# A nanobody against a bacterial YdhG-like protein

Let us begin with the surface that the binder covered. The target was a bacterial YdhG-like domain-containing protein, and the site lay across several helical stretches and their adjoining loops, with hydrophobic, polar and charged side chains on offer. The binder was a nanobody of 113 residues. All the structures and binding effects here were predicted by computer, and none was measured in a laboratory.

The target sequence: MNANPDSVVEQVFTSYPVGIREPLLELRALIIEVAAATEGVGPLTETLKWGQPSYLTEQSKSGTTVRIDQFDEGHVAVLVNCQTTLIETARIAFPDLTYSKSRAIVLPTSDELPRDELGLFIAMALTYKLRK

The starting nanobody: DVQLQASGGGSVQAGGSLRLSCVASQNMKDIPFMGWYRQVPGSQRERVALIGRGLVLQAGSVEGRFTISRDNAKNSIYLQMNNLKPEDSAVYYCRAIYGRTYWGQGTQVTVSS

Predicted complex (target, then binder):
Amino acid sequence: MNANPDSVVEQVFTSYPVGIREPLLELRALIIEVAAATEGVGPLTETLKWGQPSYLTEQSKSGTTVRIDQFDEGHVAVLVNCQTTLIETARIAFPDLTYSKSRAIVLPTSDELPRDELGLFIAMALTYKLRK
Amino acid sequence: DVQLQASGGGSVQAGGSLRLSCVASQNMKDIPFMGWYRQVPGSQRERVALIGRGLVLQAGSVEGRFTISRDNAKNSIYLQMNNLKPEDSAVYYCRAIYGRTYWGQGTQVTVSS
């Protein structure tokens, strides 16, 4: 997967406010990094779902879709299908993070991203269907 | 229900090493997260290390000294503890997060100065 500056997804990244765009690009880079480091995930497909940058395990079918977006003026989010157990599990594993219902991890743009915790969460999401 | 059996604790002098083991009753590749926690009397359990599918999170206080690993064929996780210090003395607990939290029995680690 690579960035194409003329792509529809790149245009969405460019449209975010400055303070939101940089953390979202960091999240994108982390998702790509985790996918490469996690056995069974393979290449990701980057697309838009509901206008949100979205990362699919279309070839391997190893996981569920991970989405990222602005949450509000001071926060970004990592979003997953609310029907999964991902957020429920994350609340137990990482109780100090902030969540929205059963679908999102909510992250302040004023702080450095908690990359280790997010990496573990993303790996769980991208391998969600490899469980028996 | 996940049943967890922790072992490998003991007494050692500062600078020494111990290896903790934890065996799970469930097929471990179905368990999203497993980890090691420790507790001294009067304190809450603190996370020492957590392992998922190939990625690891460690407490800063044990960075470079402790290594968590998993062996799916043996349904086990391990904590290799090197260069032990008296402040590492605690009861160590294995944890699995699989729909809810499961804890193993503690194993005591005592480090003498």
């Amino acid at each position: 997967m690579n960035a194409n500056p003329d792509s529809v997804v790149e245009q969405v990244f460019t449209s975010y406010p400055v303070g939101i765009r940089e953390p979202l690009l960091e999240l994108r880079a982390l998702i790509i990094e985790v996918a490469a480091a996690t056995e069974g995930v393979g290449p990701l497909t980057e697309t838009l779902k509901w206008g949100q940058p979205s990362y699919l395990t279309e070839q391997s079918k190893s996981g569920t879709t991970v989405r990222i977006d602005q949450f509000d003026e001071g926060h970004v989010a990592v979003l997953v299908n609310c029907q999964t157990t991902l957020i429920e599990t994350a609340r137990i594993a990482f109780p100090d993070l902030t969540y929205s219902k059963s679908r999102a991890i909510v992250l302040p743009t004023s702080d450095e991203l908690p990359r280790d915790e997010l990496g573990l969460f993303i790996a769980m999401a991208l391998t969600y269907k490899l469980r028996k | 229900d996940v049943q967890l059996q922790a072992s490998g604790g003991g007494s050692v002098q500062a600078g020494g090493s111990l290896r903790l083991s934890c065996v799970a009753s469930q097929n471990m590749k179905d368990i999203p997260f497993m980890g090691w926690y420790r507790q001294v009397p009067g304190s809450q359990r603190e996370r020492v290390a957590l392992i998922g599918r190939g990625l690891v999170l460690q407490a800063g206080s044990v960075e470079g000294r402790f290594t968590i690993s998993r062996d799916n064929a043996k349904n086990s996780i391990y904590l290799q503890m090197n260069n032990l210090k008296p402040e590492d003395s605690a009861v160590y607990y294995c944890r699995a997060i699989y729909g809810r939290t499961y804890w193993g029995q503690g194993t005591q680690v005592t480090v003498s100065s």

Residues are numbered sequentially along each chain, without an antibody numbering scheme. Each variant was made from the best design so far, which we will call the template.

## The patch around target Thr89 and Ala93

The first variant carried I97L in CDR3, where the binder's isoleucine had rested against target Ile92 and Ala93. The predicted effect on binding was strongly unfavorable. The variant could not be placed reliably on the target, and the starting design remained the template. Leucine and isoleucine are alike in size and hydrophobicity but branch at different carbons, so this position was probably sensitive to shape.

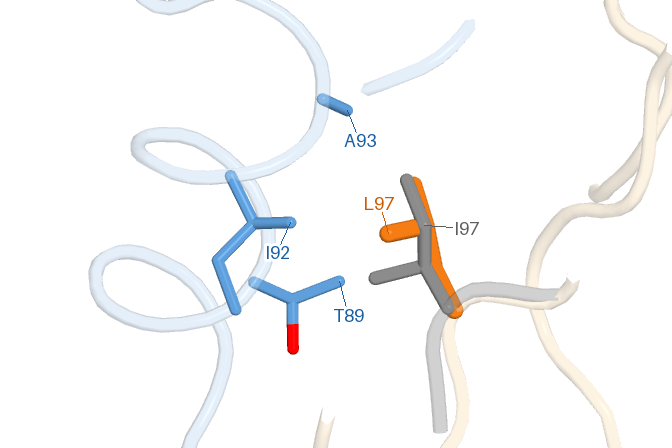
I97L, laid onto the template's pose beside target Thr89, Ile92 and Ala93, with the old side chain in gray, the new one in orange and target residues in blue. Dashes in these pictures mark polar contacts in a single prediction; the discussion ignores those that don't recur across predictions.

Next came D30N and F33E in CDR1, with L57E in CDR2. Binder Asp30 had hydrogen-bonded to the backbone of target Lys132. Binder Phe33 had sat among target Thr89, Ala93, Phe94, Leu120 and Met124, and binder Leu57 against target Asp116, Glu117 and Leu120. With these mutations, the binder was expected to bind far less tightly, and the template stood. No dependable pose emerged. One glutamate would have faced a largely hydrophobic patch and the other a pair of acids. Either could have been costly, but their effects were not separated.

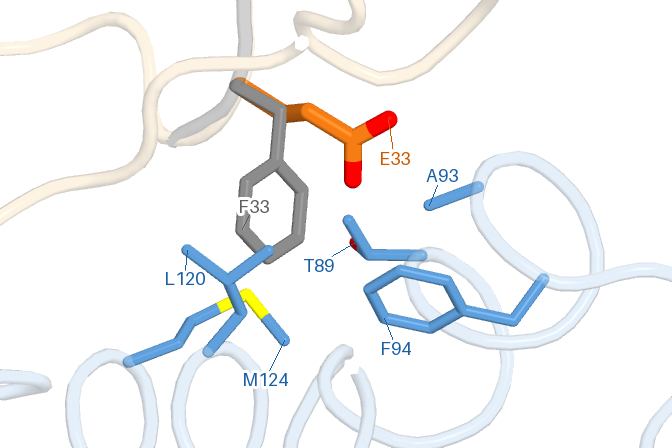
F33E, laid onto the template's pose among target Thr89, Ala93, Phe94, Leu120 and Met124.

P32D replaced a CDR1 proline that had touched target Thr89, Met124 and Arg131. This mutation, we should note, greatly improved predicted affinity, and the variant became the template. The aspartate still lay against target Thr89 and Met124, and now formed a salt bridge with Arg131. Pairing opposite charges while keeping the neighboring contacts probably explained the gain.

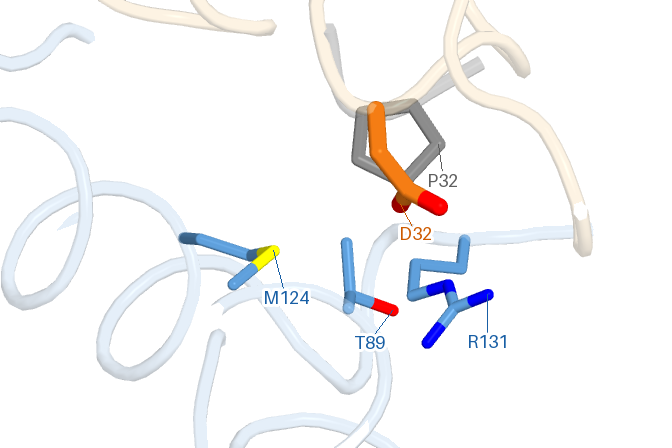
P32D, with target Thr89, Met124 and Arg131.

## CDR2, CDR1 and the helices opposite

The following variant combined G54N and L57M in CDR2. In the template, binder Gly54 had no lasting contact, and binder Leu57 only grazed target Leu120. As a result of the pair, computed affinity increased, and both were carried forward. The asparagine lay against target Thr38 and hydrogen-bonded to it, while the methionine reached target Val34, Gly119 and Leu120. Binder Leu55 lost its contact with that same leucine. The new hydrogen bond, the reach of a flexible nonpolar side chain, or both could have helped.

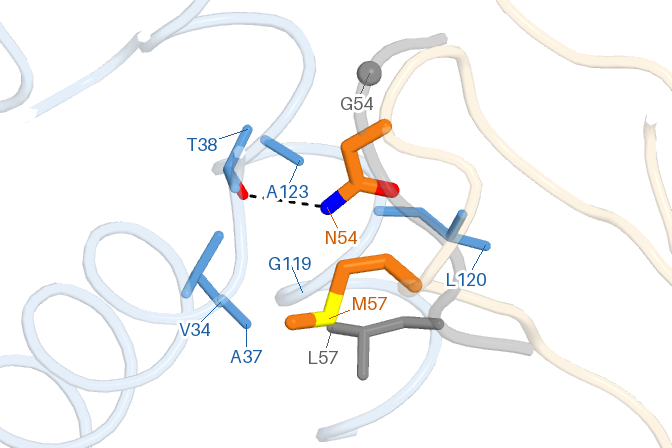
L57M and G54N, with target Val34, Ala37, Thr38, Gly119, Leu120 and Ala123.

Back in CDR1, D30S, D32G and F33L came together. Binder Asp30 had touched target Lys132 and bonded to its backbone, binder Asp32 had held the salt bridge to target Arg131, and binder Phe33 had filled the patch around target Phe94. The prediction for binding was highly unfavorable, so the template was kept. There was no trustworthy pose to inspect. Removing the bridging charge, loosening the loop with glycine and shrinking the aromatic side chain may each have contributed.

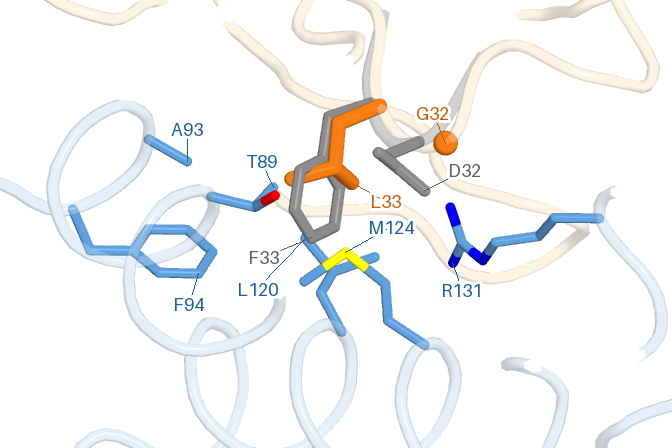
F33L and D32G, with target Thr89, Ala93, Phe94, Leu120, Met124 and Arg131.

Now consider R53V. This CDR2 arginine had hydrogen-bonded to the backbones of target Met124 and Thr127 and to the Thr127 side chain, while lying against the like-charged target Arg131. With R53V, the binder was expected to bind about as tightly, and the template kept its arginine. The valine touched target Ala123 and Arg131, and binder Asn54 gained a bond to the backbone of target Ala37. Binder Asp30 lost its bond to target Lys132, and binder Met57 its contact with target Leu120. Relief from charge repulsion may have roughly offset the lost interactions.

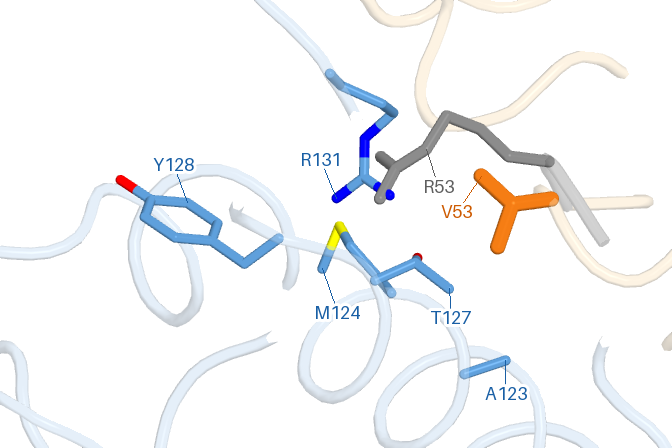
R53V, with target Ala123, Met124, Thr127, Tyr128 and Arg131.

V56A shortened a CDR2 valine that had only brushed target Ala37. It left predicted affinity essentially as it was, and was not retained. The alanine settled against target Ala37, and the binder's framework Arg47 met target Glu117, but these contacts apparently added little.

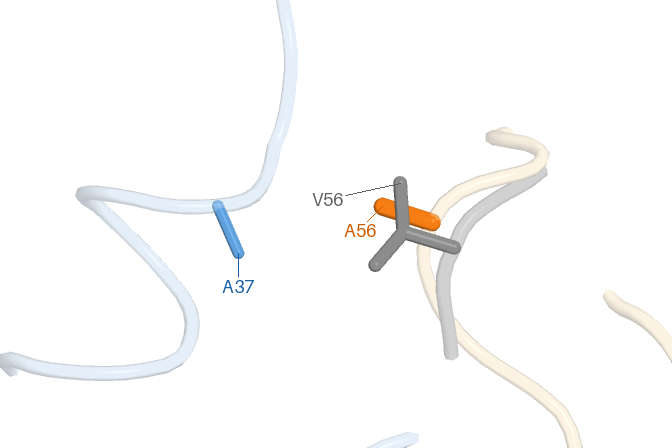
V56A, with target Ala37.

## CDR3 and target Ile92

One variant changed all three binding loops, with I31F, G52V and I97Y. Binder Ile31 had made no consistent contact, binder Gly52 had just reached target Leu120, and binder Ile97 had leaned on target Ile92 and Ala93. As a result of these mutations, modelled affinity increased, and this became the template.

The binder shifted on the target. Its Val52 fitted against target Leu120, Ala123 and Met124, its Tyr97 lay on target Thr89 and Ile92, and its Phe31 merely skimmed target Arg131. Binder Phe33 traded target Phe94 for Ile92, binder Arg47 bonded to the backbone of target Ala93, and binder Arg53 met target Thr38. Meanwhile, binder Asp30 lost its bond to target Lys132, and binder Asp32 left target Met124. Filling hydrophobic space with valine was a plausible benefit, but no single mutation could be credited.

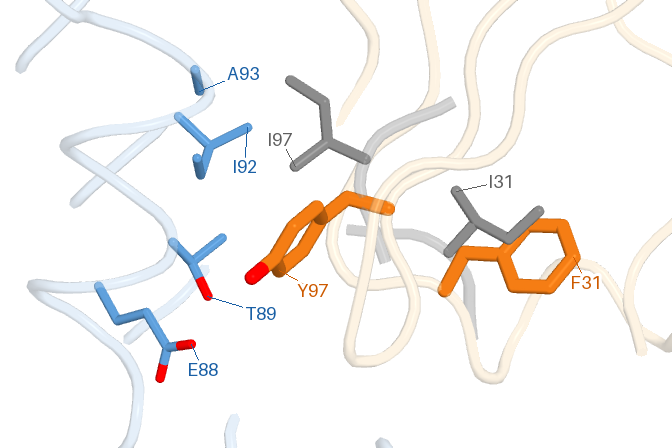
I97Y and I31F, with target Glu88, Thr89, Ile92 and Ala93.

T101G removed a CDR3 side chain that had made only glancing contact with target Ile92. The predicted effect on binding was negligible, and the template stayed. The glycine had no stable partner, and binder Phe33 lost its contact with target Ile92. The threonine seemed to have contributed little.

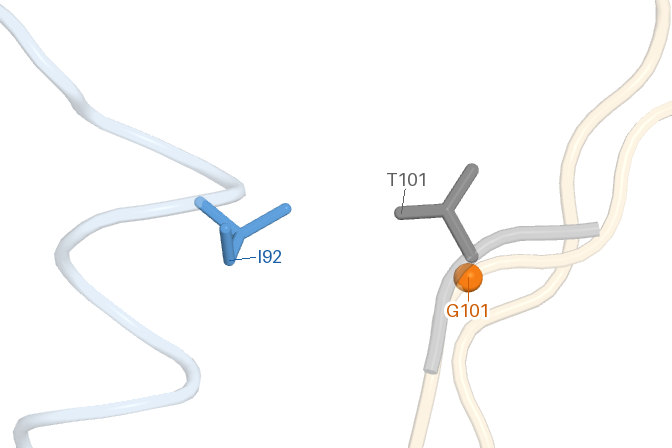
T101G, with target Ile92.

## The loop at target Thr38 and the neighboring helical face

N54R replaced the binder asparagine that, in this template, bonded to the backbones of target Ala37 and Glu39 and rested against Glu39. With N54R, the binder was expected to bind less tightly, so asparagine was kept. The arginine scarcely reached target Glu39. Binder Leu55 lost target Thr38, although binder Met57 gained target Phe94. You might have expected a salt bridge to the glutamate, but none appeared. A short amide probably suited this exposed backbone better than a long, charged side chain.

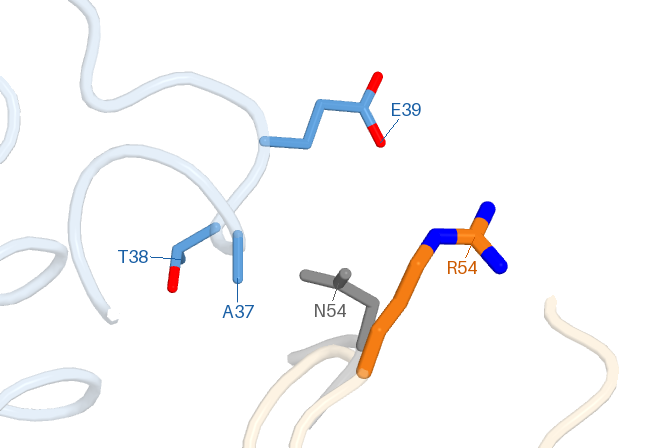
N54R, with target Ala37, Thr38 and Glu39.

F33I changed the CDR1 phenylalanine, which by then lay on target Thr89, Ile92 and Ala93. Note that this single mutation sharply weakened predicted affinity, and it was dropped. The isoleucine still touched target Ile92 and Ala93, but the pose moved. Binder Asp32 lost target Thr89 and the salt bridge to Arg131, and binder Leu50 lost target Leu120. Binder Arg47 gained contacts with target Phe94 and Glu117 and a salt bridge to target Asp96, without making up the difference. The aromatic ring probably helped hold the binder where its neighbors could reach their partners.

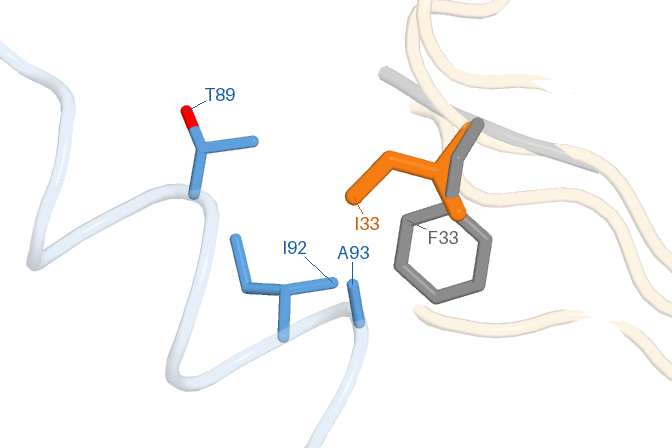
F33I, with the template laid onto the variant's pose beside target Thr89, Ile92 and Ala93.

Then came L50W, L55R and R95M. Binder Leu50 had pressed against target Phe94 and Leu120, and binder Leu55 against target Val34, Ala37 and Thr38, while binder Arg95 had hardly touched target Ile92. As a result of the three mutations, computed affinity fell steeply, and the template was unchanged. No reliable binding arrangement was found. Tryptophan may have crowded one leucine's site, or arginine may have put a charge into the other's mostly nonpolar surroundings, though R95M could not be ruled out.

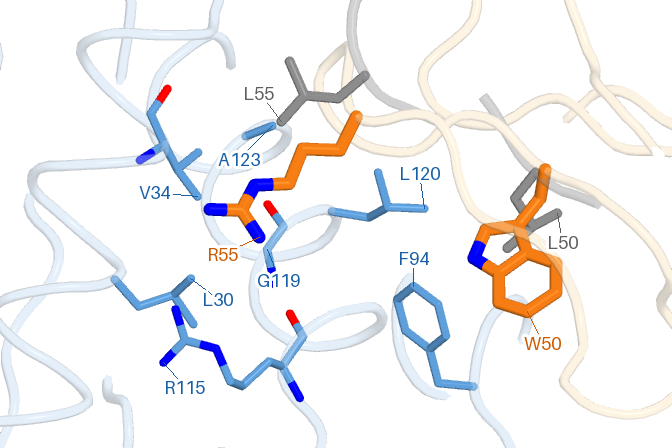
L55R and L50W, laid onto the template's pose near target Val34, Phe94, Arg115, Leu120 and Ala123.

Another variant paired V52I with N54R. The binder's valine had nestled against target Leu120, Ala123 and Met124, and its asparagine had bonded to the backbones of target Ala37 and Glu39. The pair was predicted to be very unfavorable for binding, and neither was kept. The isoleucine retained target Leu120 and Met124, while the arginine found no steady partner. Binder Leu55 exchanged target Ala37 for Ala123, and binder Asp32 and Arg53 lost target Thr89 and Thr38, respectively. Because N54R alone had cost less, the extra bulk of isoleucine probably added to the harm.

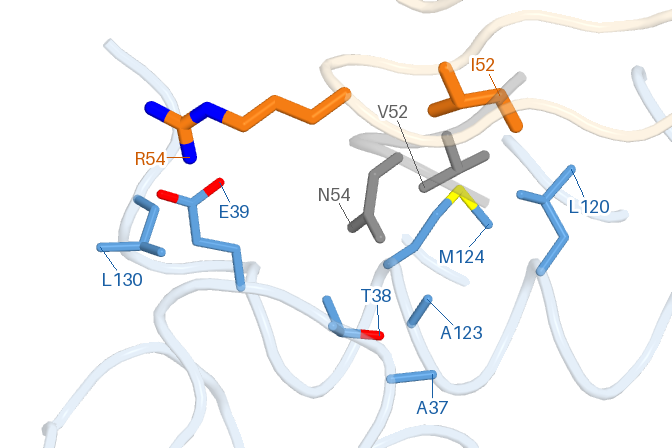
V52I and N54R, with target Ala37, Thr38, Glu39, Leu120, Ala123 and Met124.

D30W, R53N and R95L replaced three charged binder residues. Asp30 had lightly touched target Arg131 and Lys132, binder Arg53 had rested on target Thr38 and Thr127, and binder Arg95 had grazed target Ile92. With these mutations, the binder was expected to bind about as tightly as before, and the template remained. The tryptophan only brushed target Arg131, the asparagine kept target Thr38, and the leucine made no lasting contact. Binder Phe33 lost target Ile92. None of the three charges appeared essential, though opposing effects could have cancelled.

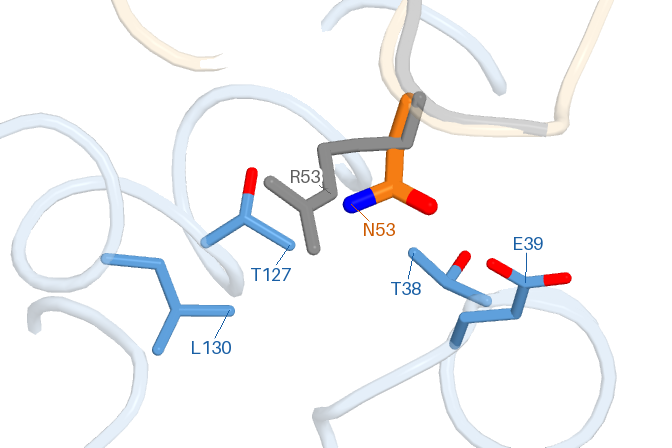
R53N, with target Thr38, Glu39, Thr127 and Leu130.

F31T, N54P and Y97V also came as a group. Binder Phe31 had skimmed target Arg131, binder Asn54 had bonded to the backbones of target Ala37 and Glu39, and binder Tyr97 had covered target Thr89 and Ile92. Together they greatly weakened predicted affinity, and were discarded. Without a credible pose, the cause remained uncertain. Proline cannot make asparagine's side-chain hydrogen bonds and restricts the loop, while valine offers much less surface than tyrosine.

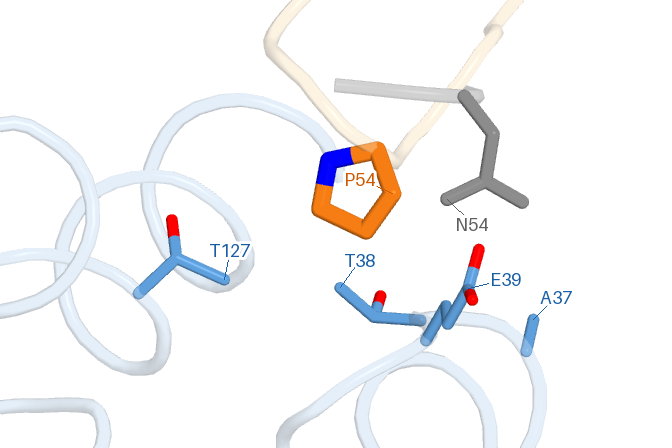
N54P, with target Ala37, Thr38, Glu39 and Thr127.

## The interface as a whole

The best design carried I31F, P32D, G52V, G54N, L57M and I97Y. It was predicted to bind far better than the starting nanobody, and its interface was modelled with confidence.

Its sequence: DVQLQASGGGSVQAGGSLRLSCVASQNMKDFDFMGWYRQVPGSQRERVALIVRNLVMQAGSVEGRFTISRDNAKNSIYLQMNNLKPEDSAVYYCRAYYGRTYWGQGTQVTVSS

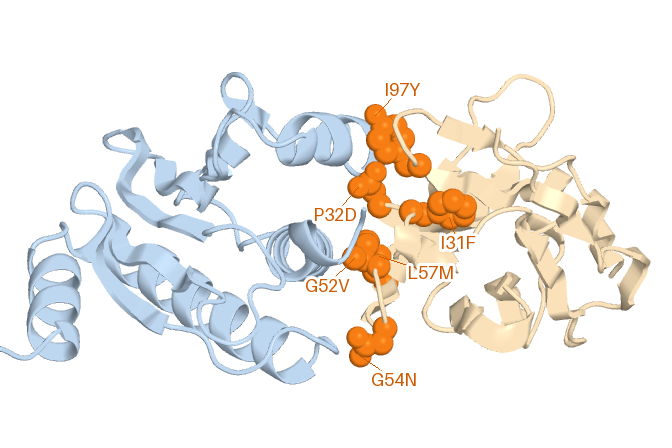
The whole final complex, with the target in pale blue, the binder in pale orange and the side chains that differ from the start as orange spheres.

So what did this target want from a binder? The predictions most clearly favored an aspartate at binder position 32 to pair with target Arg131, a phenylalanine at binder position 33 against target Thr89, Ile92 and Ala93, and an asparagine at binder position 54 to bond with the target backbone at Ala37 and Glu39.

Around these, the favored design placed well-fitting hydrophobic side chains, although the evidence came mostly from grouped mutations. Binder Leu50, Val52 and Met57 surrounded target Leu120, binder Leu55 covered target Val34 and Ala37, and binder Tyr97 lay on target Thr89 and Ile92. The binder's framework Arg47, which was never mutated, added a bond to the backbone of target Ala93 and a salt bridge to target Glu117. Binder positions 30, 53, 56, 95 and 101 tolerated some substitution without predicted gain.

The predictions argued directly against isoleucine at binder position 33, arginine at 54 and leucine at 97. More tentatively, they favored avoiding extra bulk at 50 and 52, proline at 54, and charged side chains at 33, 55 and 57.